Side-chain substitutions in a minibinder against a cadherin-like domain

The target is a cadherin-like domain-containing protein from Pseudomonadota.

Target sequence: MIPRTLSIDVTPVDDAFSDANEVLSTAEDTPLGGNVLTGTSSVDGAVNVTQFSVAGDLTVYNAGDTASIAGIGTLRIDANGDFSFIPTANYNGAVPVVTYTLSDGSSTDTSTLSIEVTPVDDAFSDANEV

Starting minibinder: SNLAEAKRLLRAASQAIQSDPEEAIRLLERAARLAGRRDKLEVLNVYRIIVLLYLLQGDDEKAREYKRILREIRDSD

Computed backbone of the complex, before any changes:
């Protein structure tokens, strides 16, 4: 029997945000909050996030730090898995992949958080109808 | 419904974040009150956003106050 691995179930919670696998989305200018550890609590109940990093940024952030992602937004991931993201005004597109480290006290693993910021306008609206 | 109104408040808060972050926070708090105990996950998500908003404003006292509130909400289960 194999216990559930922490790196498989990044966001199994069904909430107002997308829970399709590992990709979350939020609308342009719309903050996103959630938890990267599930609402089922981790299998062993002793799992914490210890650090995270953003693709293209060499900085390793501690859990609880606020990461400023130039031109894209601001991200925070806490030790209990809580996260929040506020996109920069008018940004849309993918957020660089976030890799975070999980620890249960004896071993570590990594997982990813992917966020997409969707545009508020559809591409074919007739903006010139005045 | 309370859910539809809470979503409307979240969208209004998003529109206010850059120009009037204090108004954004007021709208977010109202959305959390409408979600209430029936949707604890939504309340937690809203309070996570408020903490970050205060941190971005450099208001560490308010950020700590809201982190305490967030912890109390989590522990009320």
């Amino acid at each position: 029997m194999i216990p559930r691995t922490l790196s498989i179930d990044v966001t199994p919670v069904d909430d107002a945000f997308s829970d399709a696998n590992e990709v979350l989305s939020t609308a342009e200018d719309t903050p996103l909050g959630g938890n990267v550890l599930t609402g089922t609590s981790s299998v062993d109940g002793a799992v914490n996030v210890t650090q995270f990093s953003v693709a293209g940024d060499l900085t390793v952030y501690n859990a609880g730090d606020t990461a400023s992602i130039a031109g894209i937004g601001t991200l925070r991931i806490d030790a209990n898995g809580d996260f929040s993201f506020i996109p920069t005004a008018n940004y849309n597109g993918a957020v660089p992949v976030v890799t975070y480290t999980l620890s249960d006290g004896s071993s570590t693993d990594t997982s990813t958080l992917s966020i997409e910021v969707t545009p508020v306008d559809d591409a074919f609206s007739d903006a010139n109808e005045v | 419904s309370n859910l539809a109104e809470a979503k409307r408040l979240l969208r209004a808060a998003s529109q206010a974040i850059q120009s009037d972050p204090e108004e954004a926070i007021r709208l977010l708090e109202r959305a959390a009150r409408l979600a209430g105990r029936r949707d604890k996950l939504e309340v937690l998500n809203v309070y996570r956003i408020i903490v970050l908003l205060y941190l971005l404003q450099g208001d560490d006292e308010k950020a700590r106050e809201y982190k305490r509130i967030l912890r109390e909400i989590r522990d009320s289960d």

All structures and binding effects here are computed, and only experiments could confirm them.

The first trial is S14L+L41F+L52Y. In the starting binder, Ser14 rests against the target's Thr30, Leu41 has no consistent partner, and Leu52 lies across the target's Thr74, Ser84, Phe85 and Ile86. The variant is predicted to bind far worse and cannot be placed reliably. Tyrosine may be too bulky for the Leu52 site, although the three effects cannot be separated.

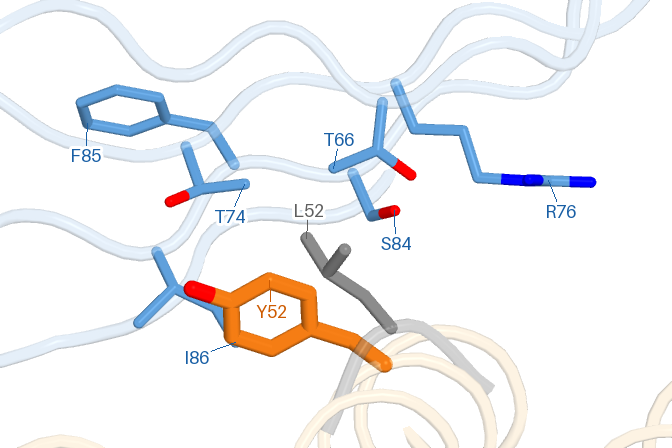
L52Y overlaid on the parent's pose near target Thr74, Ser84 and Ile86, with the old side chain gray, the new one orange and target residues blue. Throughout, dashed lines are the polar contacts of just the one model drawn; the text follows the consensus of the predictions, so the two can differ.

Next, L10F changes a helix 1 leucine that makes no lasting contact with the target. This substitution is predicted to strengthen binding greatly. The ring reaches the target's Thr30 and Pro31, the binder shifts, and its Arg48 picks up target Gly33. Aromatic faces pair well with proline rings, so phenylalanine probably covers loop surface that leucine cannot reach. This design becomes the parent.

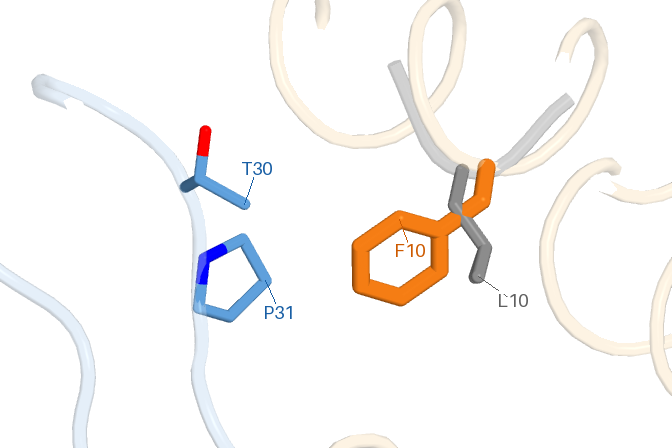
L10F beside target Thr30 and Pro31.

In L53K+L70F, the binder gives up Leu53, which touches target Ile86, and Leu70, which grazes target Asp82. By the model, the pair is much less likely to bind. No dependable pose emerges. A charged lysine against hydrophobic Ile86 is a plausible cause, but the larger residue at 70 could contribute.

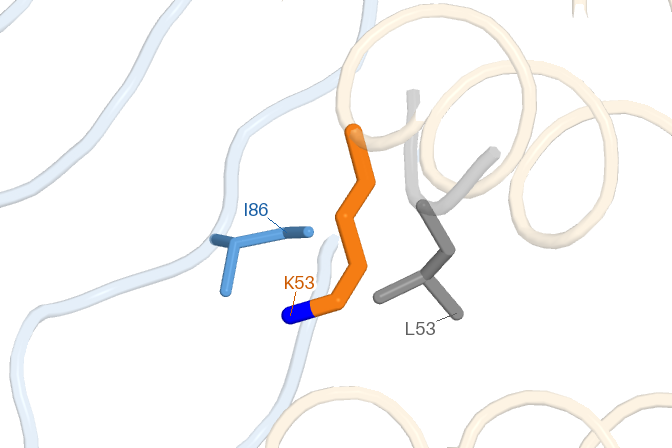
L53K overlaid on the parent's pose, next to target Ile86.

F10Y+R74Q alters the ring lying on target Thr30 and Pro31, and an arginine that touches target Asn80 and forms a salt bridge with Asp82. Predicted binding is essentially unchanged, and the parent stays. The tyrosine keeps the ring contacts and hydrogen-bonds to the Pro31 backbone, the glutamine bonds to Asp82, and binder Asn45 gains a bond to the backbone of target Gly33. Either both substitutions are neutral or the new bonds offset the lost charge pair.

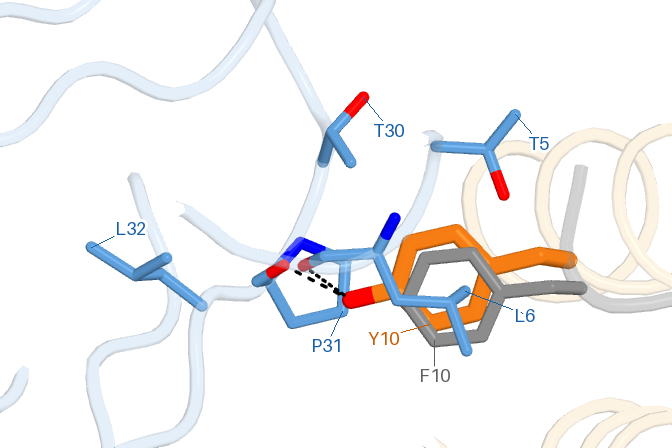
F10Y with target Thr30, Pro31 and Leu32.

Q18W+L55W puts tryptophans in place of Gln18, which meets target Ala89, and Leu55, which leans on target Arg76. Together they are predicted to weaken binding sharply. Trp18 adds contact with target Ile86 and a hydrogen bond to the Pro87 backbone, and binder Asn45 again bonds to Gly33, but Trp55 only brushes Arg76. That looser contact, or the strain of fitting two large rings, may outweigh the gains.

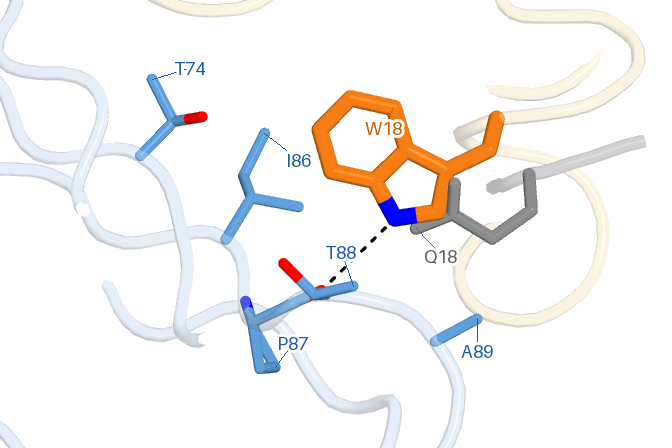
Q18W near target Ile86, Pro87, Thr88 and Ala89.

S14V+Q18W+I49M replaces Ser14, now skimming the target's Asp29 to Pro31, Gln18 at target Ala89, and Ile49, which covers target Pro31, Leu32 and Gly33. The result is far less likely to bind, by the model. With no trustworthy pose, there are no contacts to say which substitution is responsible.

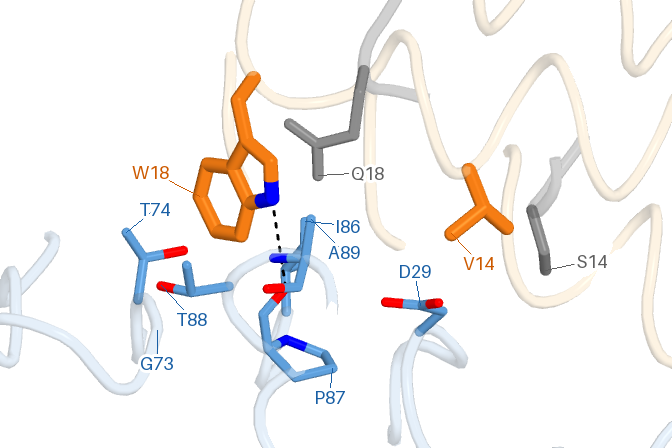
Q18W and S14V with target Asp29 and Ile86 through Ala89.

Q18F+L53I+K67W changes the binder residues that touch target Ala89 and Ile86, along with a lysine close to the like-charged target Arg76. This combination is predicted to bind much worse, and its placement is uncertain. Any relief of charge repulsion is presumably outweighed by the bulky rings or the altered branching at 53.

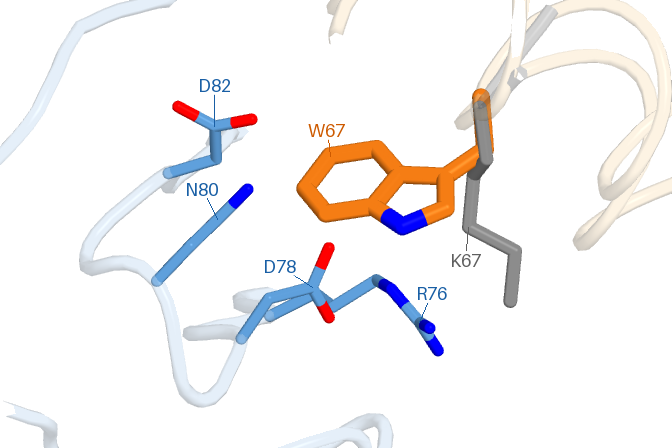
K67W overlaid on the parent's pose near target Arg76, Asp78, Asn80 and Asp82.

I17V+L52V shortens two binder side chains: Ile17, on target Pro31, and Leu52, on target Thr74, Arg76 and Ser84 to Ile86. Binding is predicted to weaken greatly, with no well-defined complex. Trimming both at once probably leaves too little hydrophobic contact.

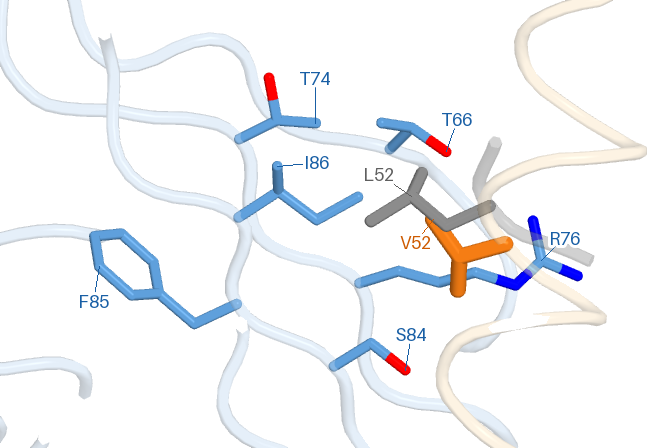
L52V facing target Thr74, Arg76 and Ser84 through Ile86.

Q18H+I50L swaps the glutamine at target Ala89 and an isoleucine with no regular target contact. The variant is more likely to bind, by the model, and becomes the parent. His18 touches the target's Asp29, Thr88 and Ala89 and hydrogen-bonds to the backbones of Pro87 and Ala89, while Leu50 stays out of the interface. A compact ring with two nitrogens seems well suited to this loop, though this trial does not isolate it.

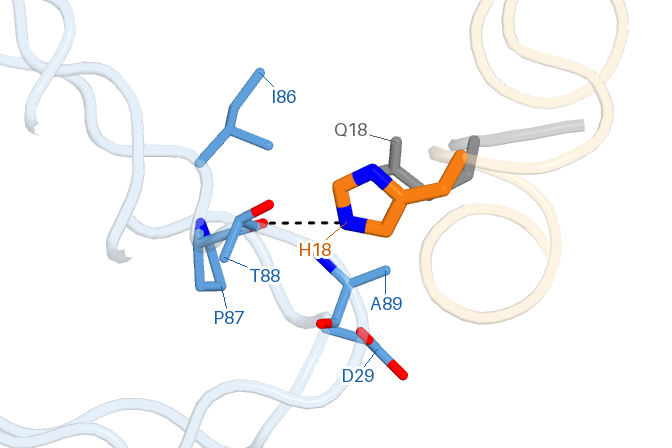
Q18H among target Asp29, Pro87, Thr88 and Ala89.

A4T+E42F+L70I works at the margins: binder Ala4 and Glu42 do not regularly meet the target, and Leu70 just reaches target Asp82. The design is predicted to bind better, and all three substitutions are carried forward. Contacts at these positions stay as they were and do not explain the gain.

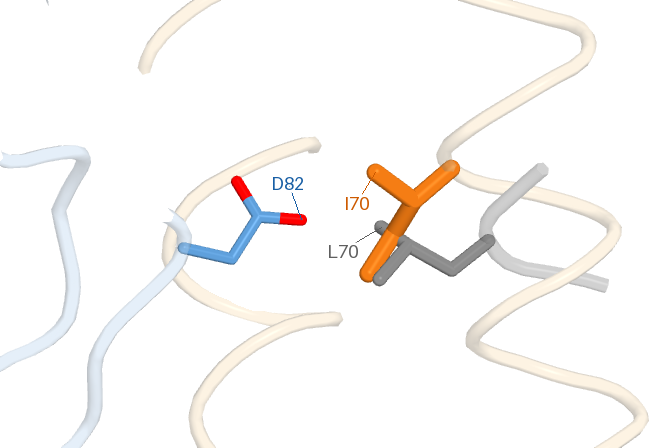
L70I beside target Asp82.

L52T puts a small polar residue where leucine sits against the target's Thr74, Ser84 and Ile86. By the model, it is about as likely to bind as the parent, which is retained. The threonine keeps Ile86 and hydrogen-bonds to target Arg76 and Ser84, apparently making up for lost packing. The similarly sized valine has no hydroxyl to do this, although its trial also changed binder Ile17.

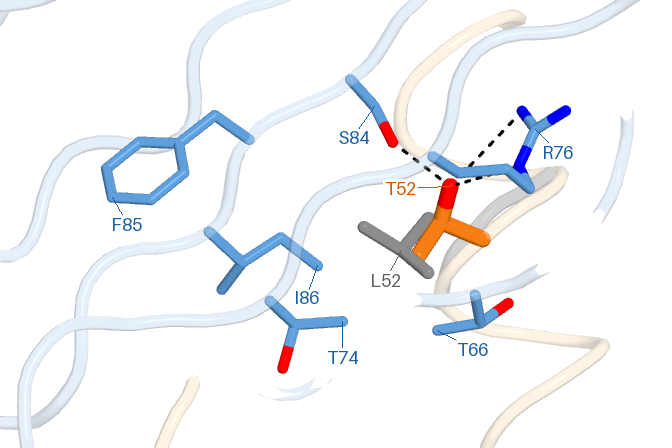
L52T with target Thr74, Arg76, Ser84 and Ile86.

N45Q+V51Y+I70Y enlarges three binder residues: Asn45, bonded to the backbone of target Gly33, Val51, against target Arg76, and Ile70, at the edge of target Asp82. These substitutions are predicted to weaken binding severely. No convincing pose is found, perhaps because the added bulk holds the helices away from the target's strands.

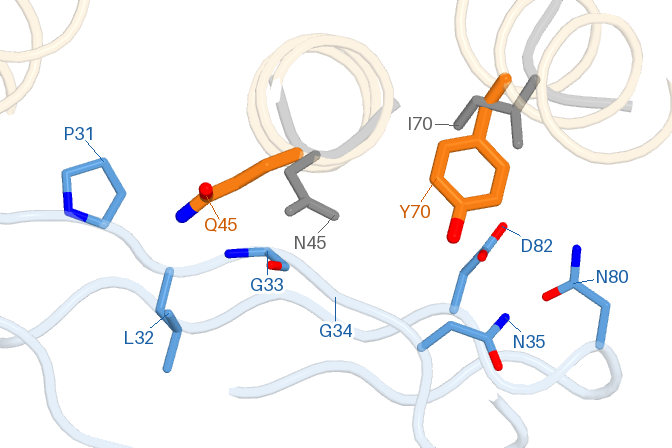
N45Q and I70Y overlaid on the parent's pose near target Gly33, Gly34, Asn80 and Asp82.

I49M alone replaces the isoleucine spanning target Pro31, Leu32 and Gly33. The variant is predicted to bind far worse. Methionine keeps Pro31 and finds target Ser84 but leaves Leu32 and Gly33, and binder Ile17 loses its own hold on Pro31. The short, branched isoleucine seems to fit this stretch in a way that a long, flexible chain cannot, which may also have hurt the earlier triple containing I49M.

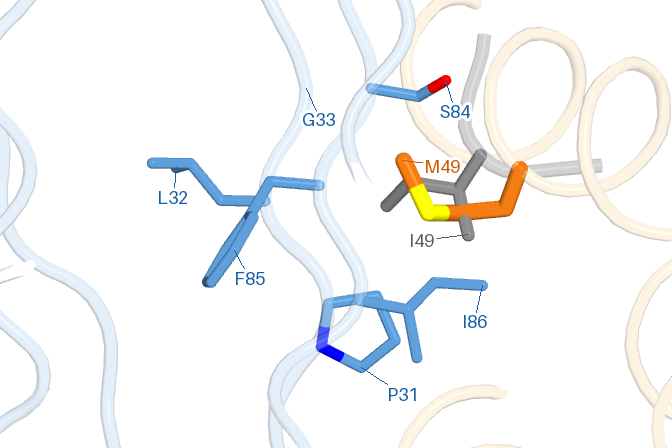
I49M with target Pro31, Leu32, Gly33 and Ser84.

N45S+R48I changes a polar cluster. Binder Asn45 hydrogen-bonds to target Gly33. Binder Arg48 lies along the target's Gly33 and Gly34, bonds to the Gly34 backbone, pairs with Asp82, and bonds to Ser84 through its own backbone. Predicted binding stays about level, and the parent is kept. Ser45 still touches Gly33 and Ile48 meets Gly34 and Asp82, but the polar bonds are gone and binder Val51 leaves target Arg76. Covering this surface may matter more than bonding to it.

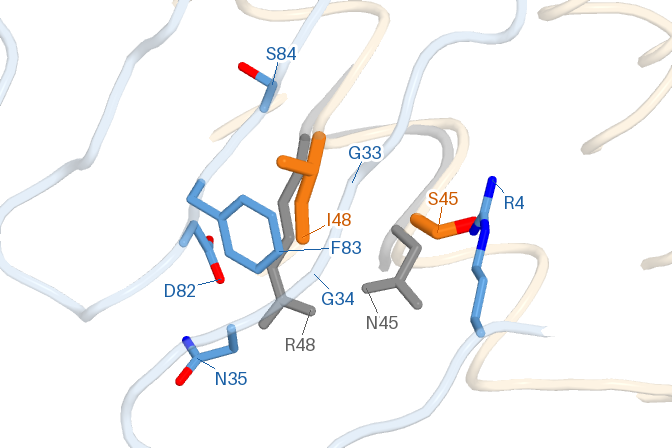
R48I and N45S facing target Gly33, Gly34, Asp82 and Ser84.

H18Q+N45S+R48I repeats that pair and also removes the histidine that touches target Thr88 and bonds to the Pro87 and Ala89 backbones. Now the design is much less likely to bind than the parent, by the model. Gln18 keeps the Pro87 bond and still touches Ala89, but loses the Ala89 bond and Thr88. The binder repositions, with Ile48 also reaching target Ser84 and Val51 again off Arg76. Only H18Q separates this variant from the previous one, so the histidine matters, at least in this background, probably by anchoring the loop.

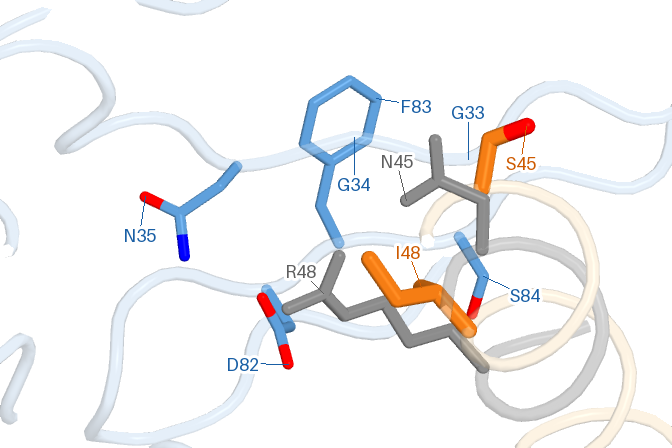
R48I and N45S near target Gly33, Gly34, Asp82 and Ser84.

H18M+L41V exchanges the same loop-binding histidine, together with a leucine that has no stable target partner. The pair is predicted to weaken binding. Met18 touches only target Ala89, and Val41 remains uninvolved. The likely cost is the lost hydrogen bonds to the target backbone, which methionine does not replace.

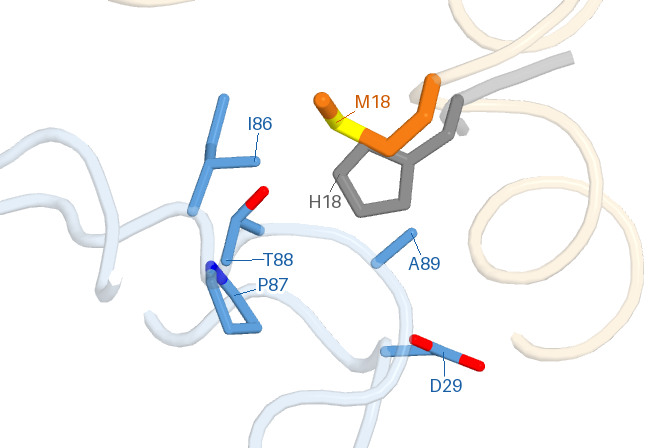
H18M beside target Pro87, Thr88 and Ala89.

S14A removes the hydroxyl from the serine against target Thr30. The variant is predicted to bind about as well as the parent and is not carried forward. Alanine makes the same contact, suggesting that the hydroxyl contributes little.

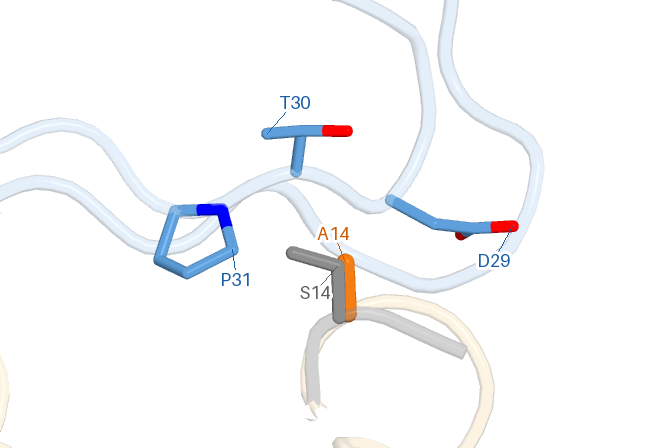
S14A with target Asp29, Thr30 and Pro31.

The best design overall is A4T+L10F+Q18H+E42F+I50L+L70I. It is predicted to bind far better than the start, with a confidently modelled interface.

Final sequence: SNLTEAKRLFRAASQAIHSDPEEAIRLLERAARLAGRRDKLFVLNVYRILVLLYLLQGDDEKAREYKRIIREIRDSD

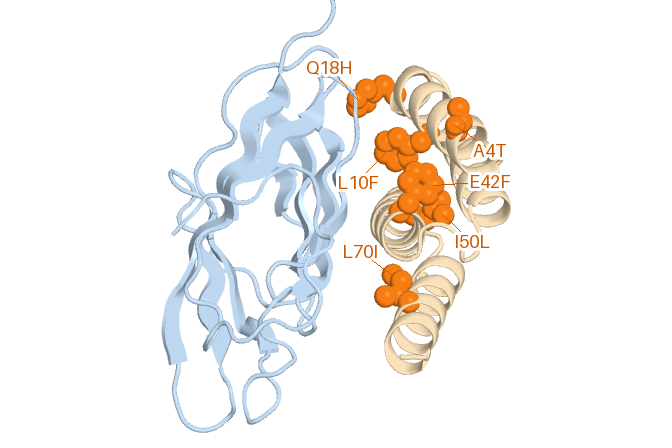
The final complex, with the target pale blue, the binder pale orange and side chains that differ from the start as orange spheres.

The predictions favor a binder that holds the target's loops with helix 1 and covers its strands with helix 3. On helix 1, that means an aromatic ring at 10 over target Thr30 and Pro31, a small residue at 14, isoleucine at 17, and histidine at 18 for the backbone of target Pro87 and Ala89. On helix 3, they favor isoleucine at 49 against target Pro31 to Gly33, with leucines retained at 52, 53, 55 and 56 over target Thr74, Arg76 and Ile86. A hydrogen-bonding threonine also serves at 52. Binder Arg48 and Arg74 both pair with target Asp82, yet each appears replaceable in the combination tried.

The predictions argue against methionine at 49, giving up His18, and shortening 17 and 52 together to valine. Lysine at 53 and large aromatics at 18, 51, 52, 55, 67 or 70 also look best avoided, though the evidence for those comes only from combined substitutions.